Let's begin with an arginine. It sat on a helix of our target, 4-carboxymuconolactone decarboxylase from Actinomycetes, and our starting antibody Fv met it with very different side chains: a glutamate, an isoleucine and another arginine. Whenever I describe a structure or an effect on binding, I mean something computed, never measured.

Here is the target: MNDRLALGLARQAELAGPDDRRRDTYARVARIAPDLPRLAIEFAWGDIHRRPGLDAARRELVVLGALIALGGVHAQIESHLDSALNAGLSPGELVEAIMQALPYAGFPRVFAAMDLACDVFERRGVVPARPPDMKE

And here is the starting antibody: VH: QVQLVQSGAEVKKPGSSVKVSCKASGGDFKVYAYHWVRQAPGQGLEWMGEIITVMKRLDYNQRFKGRVTITADESTSTAYMELSSLRSEDTAVYYCARGLSPFFIRILGIWGQGTLVTVSS VL: DIVMTQTPLSLSVTPGQPASISCRSSQSLLAKEPTTYLHWYLQKPGQSPQLLIYEASIRASGVPDRFSGSGSGTDFTLKISRVEAEDVGVYYCMQAVKSPYTFGQGTKLEIK

A model of the two together, with the target as the first chain:
Amino acid sequence: MNDRLALGLARQAELAGPDDRRRDTYARVARIAPDLPRLAIEFAWGDIHRRPGLDAARRELVVLGALIALGGVHAQIESHLDSALNAGLSPGELVEAIMQALPYAGFPRVFAAMDLACDVFERRGVVPARPPDMKE
Amino acid sequence: QVQLVQSGAEVKKPGSSVKVSCKASGGDFKVYAYHWVRQAPGQGLEWMGEIITVMKRLDYNQRFKGRVTITADESTSTAYMELSSLRSEDTAVYYCARGLSPFFIRILGIWGQGTLVTVSS
Amino acid sequence: DIVMTQTPLSLSVTPGQPASISCRSSQSLLAKEPTTYLHWYLQKPGQSPQLLIYEASIRASGVPDRFSGSGSGTDFTLKISRVEAEDVGVYYCMQAVKSPYTFGQGTKLEIK
Repeated sequence: MNDRLALGLARQAELAGPDDRRRDTYARVARIAPDLPRLAIEFAWGDIHRRPGLDAARRELVVLGALIALGGVHAQIESHLDSALNAGLSPGELVEAIMQALPYAGFPRVFAAMDLACDVFERRGVVPARPPDMKE
Repeated sequence: QVQLVQSGAEVKKPGSSVKVSCKASGGDFKVYAYHWVRQAPGQGLEWMGEIITVMKRLDYNQRFKGRVTITADESTSTAYMELSSLRSEDTAVYYCARGLSPFFIRILGIWGQGTLVTVSS
Repeated sequence: DIVMTQTPLSLSVTPGQPASISCRSSQSLLAKEPTTYLHWYLQKPGQSPQLLIYEASIRASGVPDRFSGSGSGTDFTLKISRVEAEDVGVYYCMQAVKSPYTFGQGTKLEIK
């Protein structure tokens, strides 16, 4: 039975927002490598993300940190910013999560991730709380 | 081979309801999208909605203003479409269709044979 | 709703000759995702629709290579390089970018 795929899809769906763009996330790749998206959903979502002992929001923070440090994975960073919001993290908490990566991932990767966060926030119509203006 | 077998033709009175079934053979029913599309006599195709059981996703064409209800029974591998408050303009052939794969959910790859619903007084 | 407009609505073709069907959307079908959600279906007389072309240009399994699709954004084209008698039917384009998914009005292909 294919319960690993069903469990992975169910977990991914729990963190899918109202934005339908994620339904076909792997459709293009599946045309030439059908096992790759199946294995990714089964393993990353079905086997790992579903483990007890850490809630979805905290798991998404760890995922974001790893993806930011890896670099060059903009589609995955954007996708998991959406998942993190859907798991209940606020836009402000996501900005702080990205800032927290700075000492370890460096400015270029953090600027890229922040730019992606802007895109996600604009698309979803949300904004982080604005810090007080410090001008004199 | 995957086949979608729909329930038989129905004749209904205005104001009543109809529930059309779509039984899928082969594959893992719950990971695919199932769509409903209707075609009035001599007319084009009109998308009514979709269901993906494992994702708990339902989406309806708002043109039907809550008259359509799409459900599924995983134990029998059957999708259902119920249309209520029937009018004569609801006379049509109702098709179910399945997504091409669990990852090509918006591509209506497999179609049922269609179910004629006639609404007349 | 995204409106899909097909031209022509009817086409009469001598066997062996090419045919071309145009489909235009009221909004761009380019999403941020790399997938173009524009599909073509053929409904042969007395049959259910069948998938012909998906993602604008990819032939479905079993579809002869005389069928090809092209286009992007708002303008899409289905071409048949040499029409055969079995190609008779109504051709529909469909967008699946945004709910509700919508079809063109259909193009009826007939043999002269």

That arginine was R23. Around it, the mostly helical site mixed nonpolar residues such as A6, L9, P37 and I41 with charged ones such as D24 and R31. I'll mark antibody residues HC or LC, for heavy or light chain, numbered sequentially along each; residues without a chain label are the target's. Each variant was built on the best design so far, which I'll call the reference, and compared with it.

## Variant 1: HC F103Y and LC E55Y

HC F103, in CDR-H3, lay against A30, P37, R38 and I41, while LC E55, in CDR-L2, formed a salt bridge with R31. Both became tyrosine. Here's my read on the pair: probably a loss in predicted affinity.

The variant could not be placed reliably on the target. Burying a hydroxyl or giving up the salt bridge might each have hurt, and I can't separate them. The starting design remained the reference.

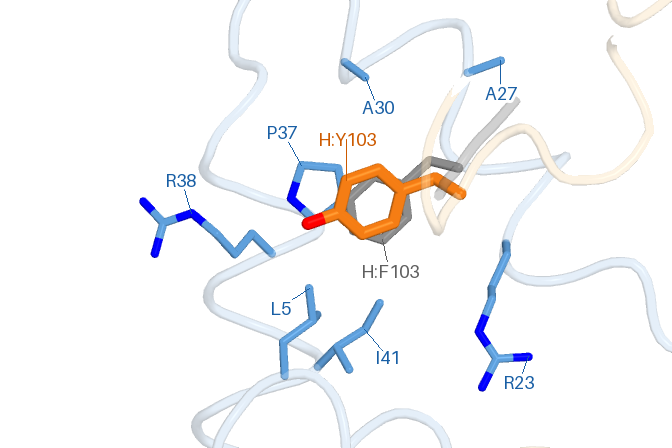
Here is HC F103Y near A30, P37, R38 and I41, with the old side chain gray, the new one orange and target residues blue. In every panel, a dashed line is a polar contact in that particular model; the text follows the consensus of the predictions, so the two can differ.

## Variant 2: HC K30R

Over in CDR-H1, HC K30 rested against A6. Following HC K30R, the modelled complex was more stable, and it became the reference.

The arginine formed a salt bridge with D3. Since the charge was unchanged, I suspect its longer reach and broad guanidinium group mattered.

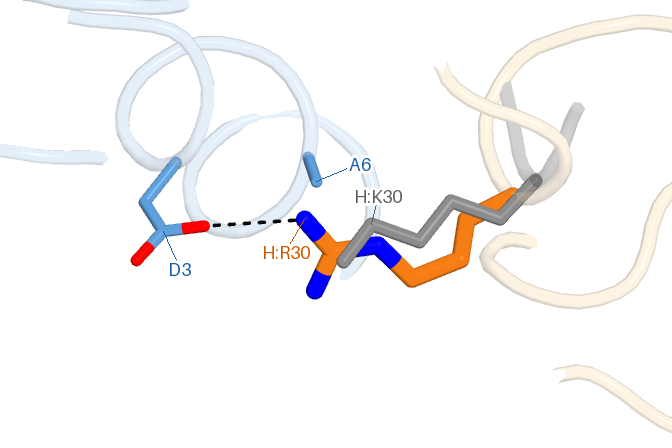
HC K30R is shown with the target's D3 and A6.

## Variant 3: HC R30K and LC K32R

HC R30, the partner of D3, went back to lysine. Meanwhile LC K32, a CDR-L1 residue touching the similarly charged R21, became arginine. For predicted binding, the combination was harmful, and it was dropped.

LC R32 reached D24 but stayed beside R21. HC K30 fell back onto A6, and HC V31 lost touch with L5. Given the previous variant, losing the D3 bridge was a plausible cause, though LC K32R was never tried alone.

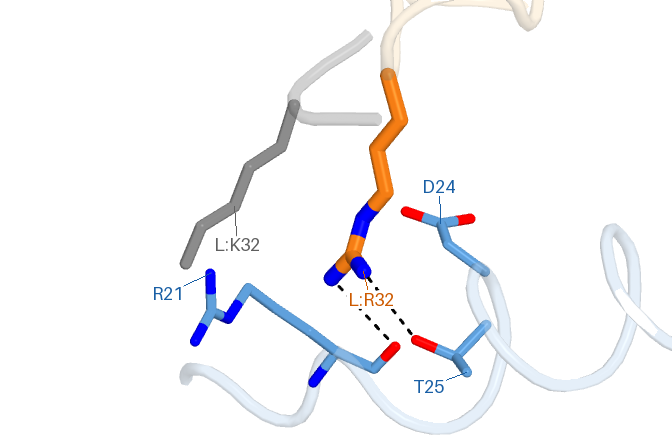
LC K32R appears beside R21, D24 and T25.

## Variant 4: LC E33N

LC E33, also in CDR-L1, touched D24 and hydrogen-bonded to T25. There was reason to expect that LC E33N made binding neither stronger nor weaker.

The asparagine hydrogen-bonded to D24 instead, perhaps an even trade. The reference kept its glutamate.

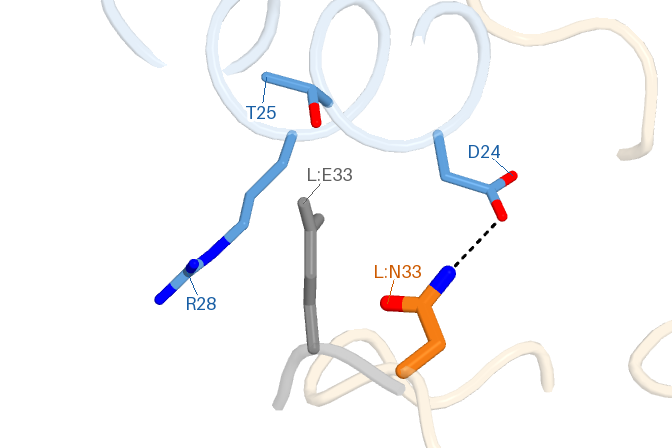
This view places LC E33N among D24, T25 and R28.

## Variant 5: HC F104L

Back in CDR-H3, the ring of HC F104 spanned A27, A30 and R31. HC F104L made computed binding no different, so the reference stood.

Leucine reached only A27, and HC F103 lost its contact with A30. Apparently those lost contacts contributed little.

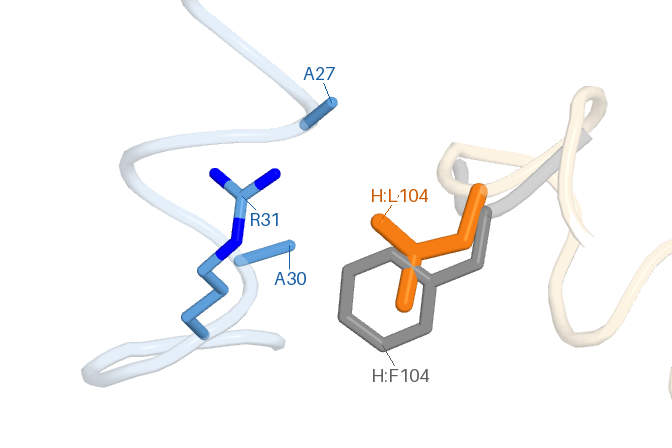
HC F104L is drawn against A27, A30 and R31.

## Variant 6: HC I105E

Next door, HC I105 only grazed R23, our opening arginine. All told, the HC I105E variant was predicted to bind more strongly, and it took over as the reference.

The glutamate made a salt bridge with R23, which probably suited that charged group better than a hydrocarbon had. Other contacts shifted too: HC D28 met M1, HC M55 met L9, HC F103 left A30, and the charge of LC K32 no longer sat near R21.

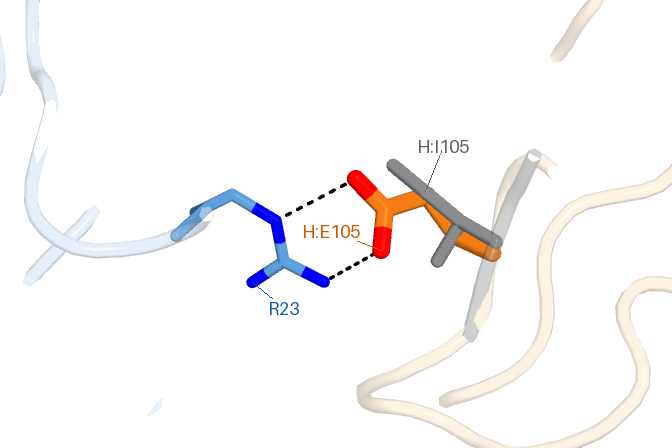
Here you see HC I105E with R23.

## Variant 7: HC F104Q and LC I58Q

Glutamine replaced both HC F104, which covered A27, A30 and R31, and LC I58, which leaned on R31 from CDR-L2. My read on these edits: probably a gain in predicted affinity. Both entered the reference.

HC Q104 touched A30, and LC Q58 stayed against R31. The contacts didn't explain the gain. Polar side chains may have suited the surroundings of R31, but I can't credit either edit alone.

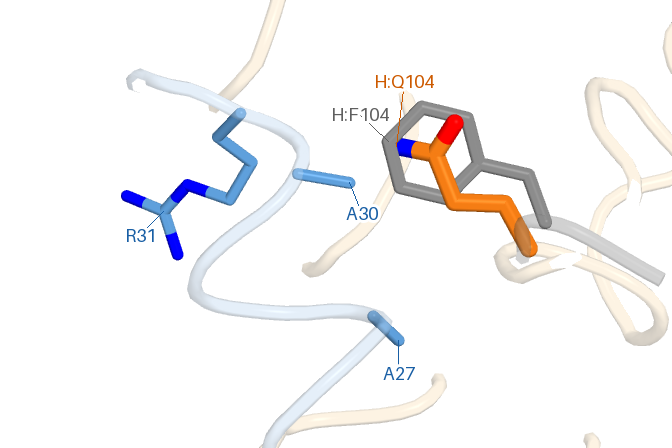
HC F104Q is shown alongside A27, A30 and R31.

## Variant 8: LC T35Y

LC T35, in CDR-L1, hydrogen-bonded to the backbone of D24. Following LC T35Y, the computed complex was about equally stable, and the edit was left behind.

The tyrosine lay across A27 and R28, but the hydrogen bond went, as did the salt bridge from HC R106 to D24. New packing may have just offset those losses.

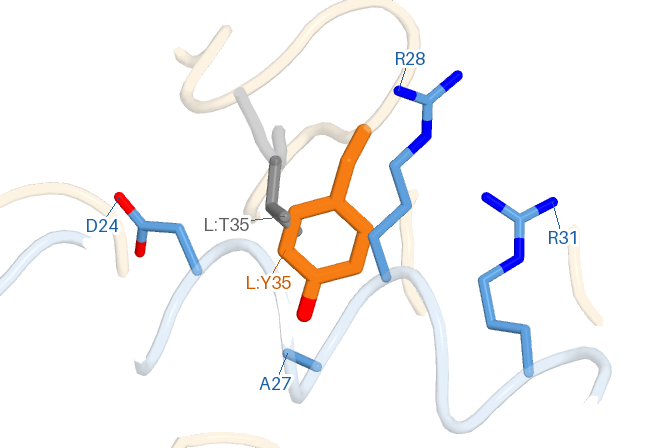
LC T35Y appears with D24, A27, R28 and R31.

## Variant 9: HC V54A

Now to CDR-H2, where HC V54 sat against A6, L9 and A10. For modelled binding, trimming it to alanine was beneficial, giving us a new reference.

Alanine kept A6 and L9 and let go of A10, while HC R30 gained contact with A6. The smaller side chain may have let the loops settle more comfortably against this helix.

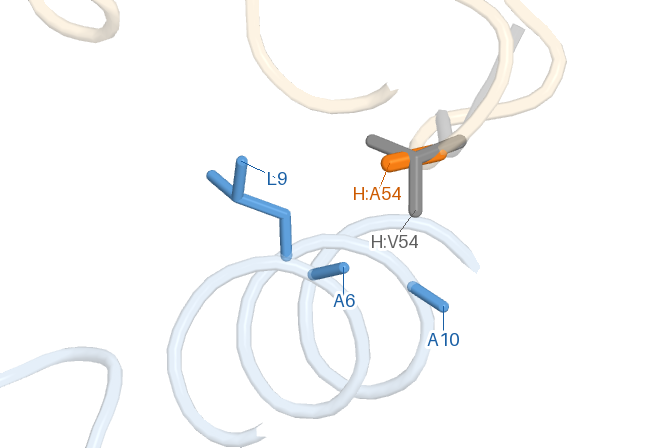
This close-up shows HC V54A with A6, L9 and A10.

## Variant 10: LC Y37F

LC Y37, in CDR-L1, both touched D24 and hydrogen-bonded to it. We could expect binding to be neither stronger nor weaker after LC Y37F removed its hydroxyl.

The ring now touched D24 and A27 without that bond. LC T35 also lost its backbone bond, and HC M55 left R23. Either these contacts mattered little or the new packing compensated. The tyrosine stayed.

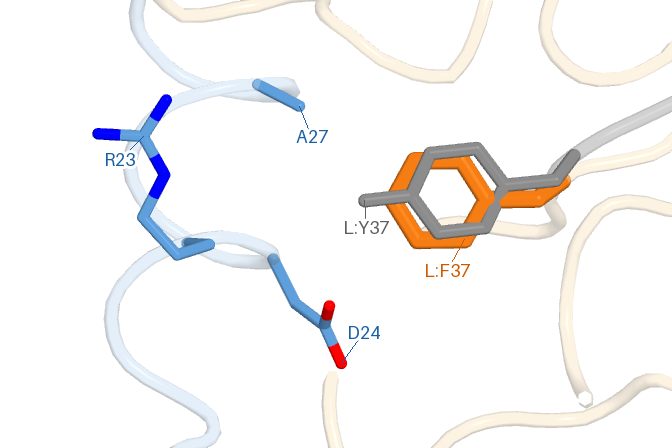
LC Y37F is drawn near R23, D24 and A27.

## Variant 11: HC F103Q

By now, HC F103 nestled among Y26, P37, R38 and I41. HC F103Q made predicted binding weaker and was set aside.

Glutamine retained Y26, P37 and I41 but missed R38. A flexible, polar amide was probably a poor substitute for a ring in this largely nonpolar spot.

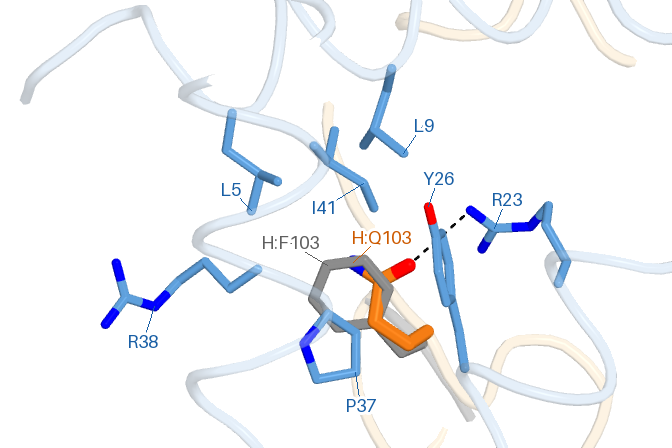
Here is HC F103Q amid target residues including Y26, P37, R38 and I41.

## Variant 12: HC Q104F and HC E105P

HC Q104, then touching A27 and A30, returned to phenylalanine, and HC E105, paired with R23, became proline. All told, this variant was predicted to bind far more weakly, and neither edit was kept.

The ring regained R31, but proline hardly reached R23. HC A54 also lost L9, and LC T35 its bond to D24. I suspect the missing salt bridge and proline's constraint on the loop, though restoring phenylalanine may have contributed.

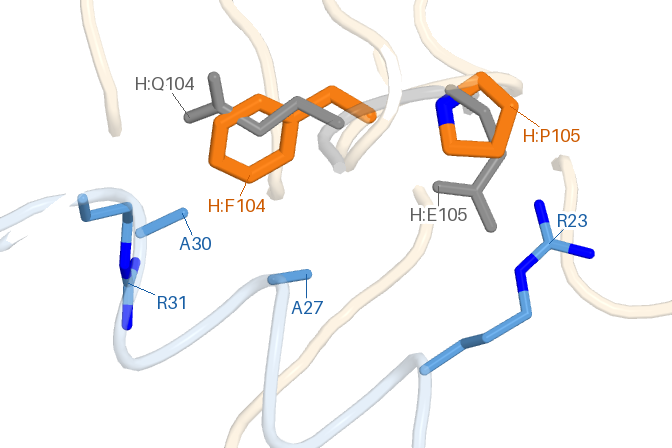
HC Q104F and HC E105P appear with R23, A27, A30 and R31.

## Variant 13: LC K32S

In the reference, LC K32 had no lasting contact with the target. My read on LC K32S: probably no real difference in computed affinity.

Serine brushed R21 and D24, and hydrogen bonds appeared from the LC E33 backbone to R21 and from LC T35 to the R28 backbone. These seemingly added little, and the reference held.

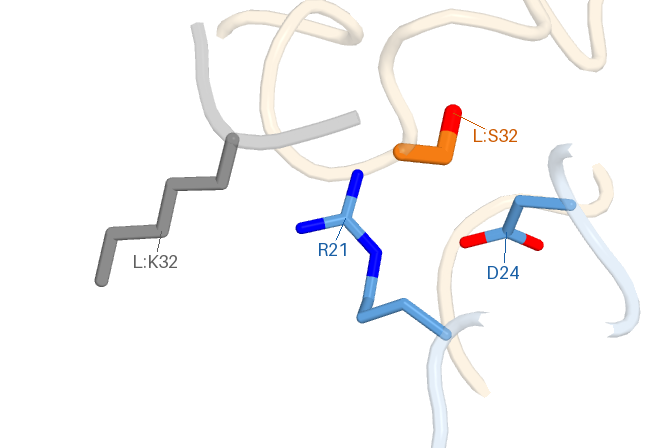
LC K32S is shown near R21 and D24, with the old binder laid onto the new pose.

## Variant 14: HC F103L

Here leucine replaced HC F103, the ring against Y26, P37, R38 and I41. Following this edit, the modelled complex was less stable, so phenylalanine remained.

Leucine touched A30, P37 and R38 but missed Y26 and I41. Being hydrophobic was apparently not enough without the ring's size and shape.

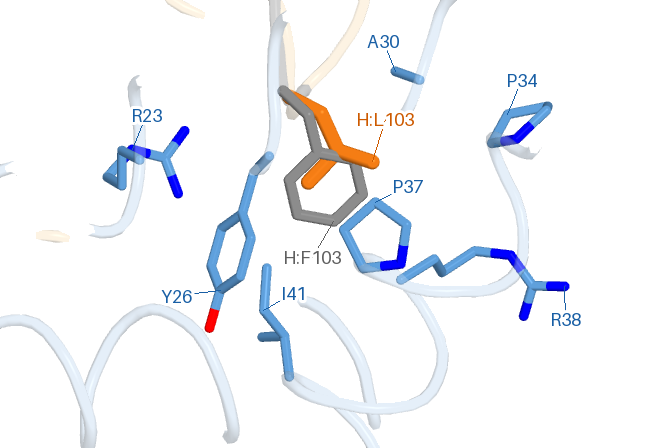
This view shows HC F103L with target residues including Y26, A30, P37, R38 and I41.

## Variant 15: HC F103D

The same ring, with the same neighbours, next became aspartate. For predicted binding, HC F103D was very harmful, and it was discarded.

No dependable pose emerged, so I can't give you contacts. A short, charged side chain would probably leave the space unfilled and be costly to take out of water.

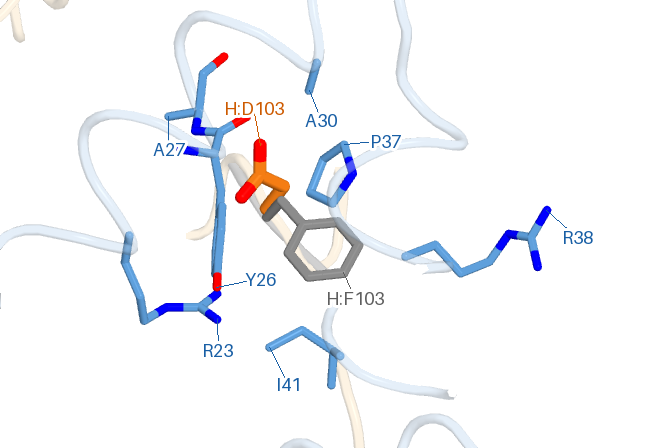
HC F103D is laid onto the earlier design's pose, near Y26, P37, R38 and I41.

## Variant 16: LC Q58E

LC Q58 rested against R31. There was reason to expect that LC Q58E left binding much as it was, and the reference kept glutamine.

Glutamate added a salt bridge to R31, and LC A31 met D24. Since R31 already had LC E55 as a partner, another acid may have had little to offer.

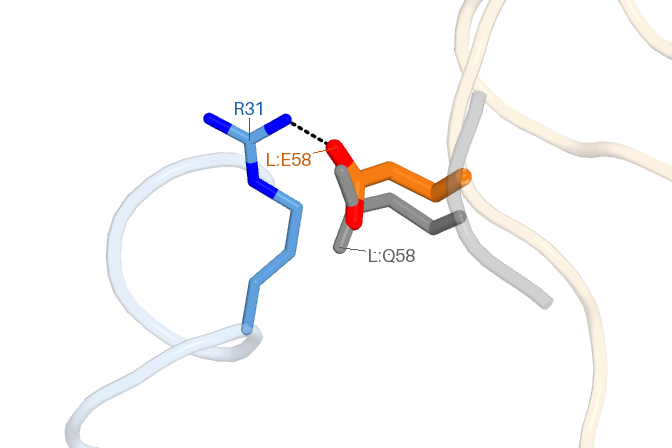
LC Q58E is drawn beside R31.

## What the predictions favored

The best design was variant 9, carrying HC K30R, HC V54A, HC F104Q, HC I105E and LC I58Q. It was predicted to bind far better than the start, with a confidently modelled interface.

Here is its sequence: VH: QVQLVQSGAEVKKPGSSVKVSCKASGGDFRVYAYHWVRQAPGQGLEWMGEIITAMKRLDYNQRFKGRVTITADESTSTAYMELSSLRSEDTAVYYCARGLSPFQERILGIWGQGTLVTVSS VL: DIVMTQTPLSLSVTPGQPASISCRSSQSLLAKEPTTYLHWYLQKPGQSPQLLIYEASQRASGVPDRFSGSGSGTDFTLKISRVEAEDVGVYYCMQAVKSPYTFGQGTKLEIK

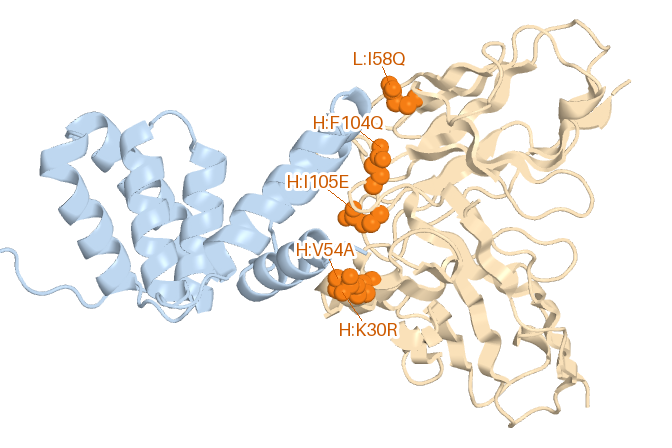
The whole final complex has the target in pale blue and the binder in pale orange, with side chains that differ from the start as orange spheres.

So what did this target want? The predictions favored phenylalanine at HC 103, against Y26, P37, R38 and I41. They also favored matched charges, with glutamate at HC 105 for R23 and arginine at HC 30 for D3. HC R106 paired with D24 and LC E55 with R31, though neither was edited alone. Alanine beat valine at HC 54, facing A6 and L9, and glutamines at HC 104 and LC 58 were favored as a pair.

Single edits in CDR-L1 changed little, as did a further acid beside R31. What the predictions argued against was putting a smaller, polar or charged side chain at HC 103, and any combination that gave up the salt bridge to D3 or R23.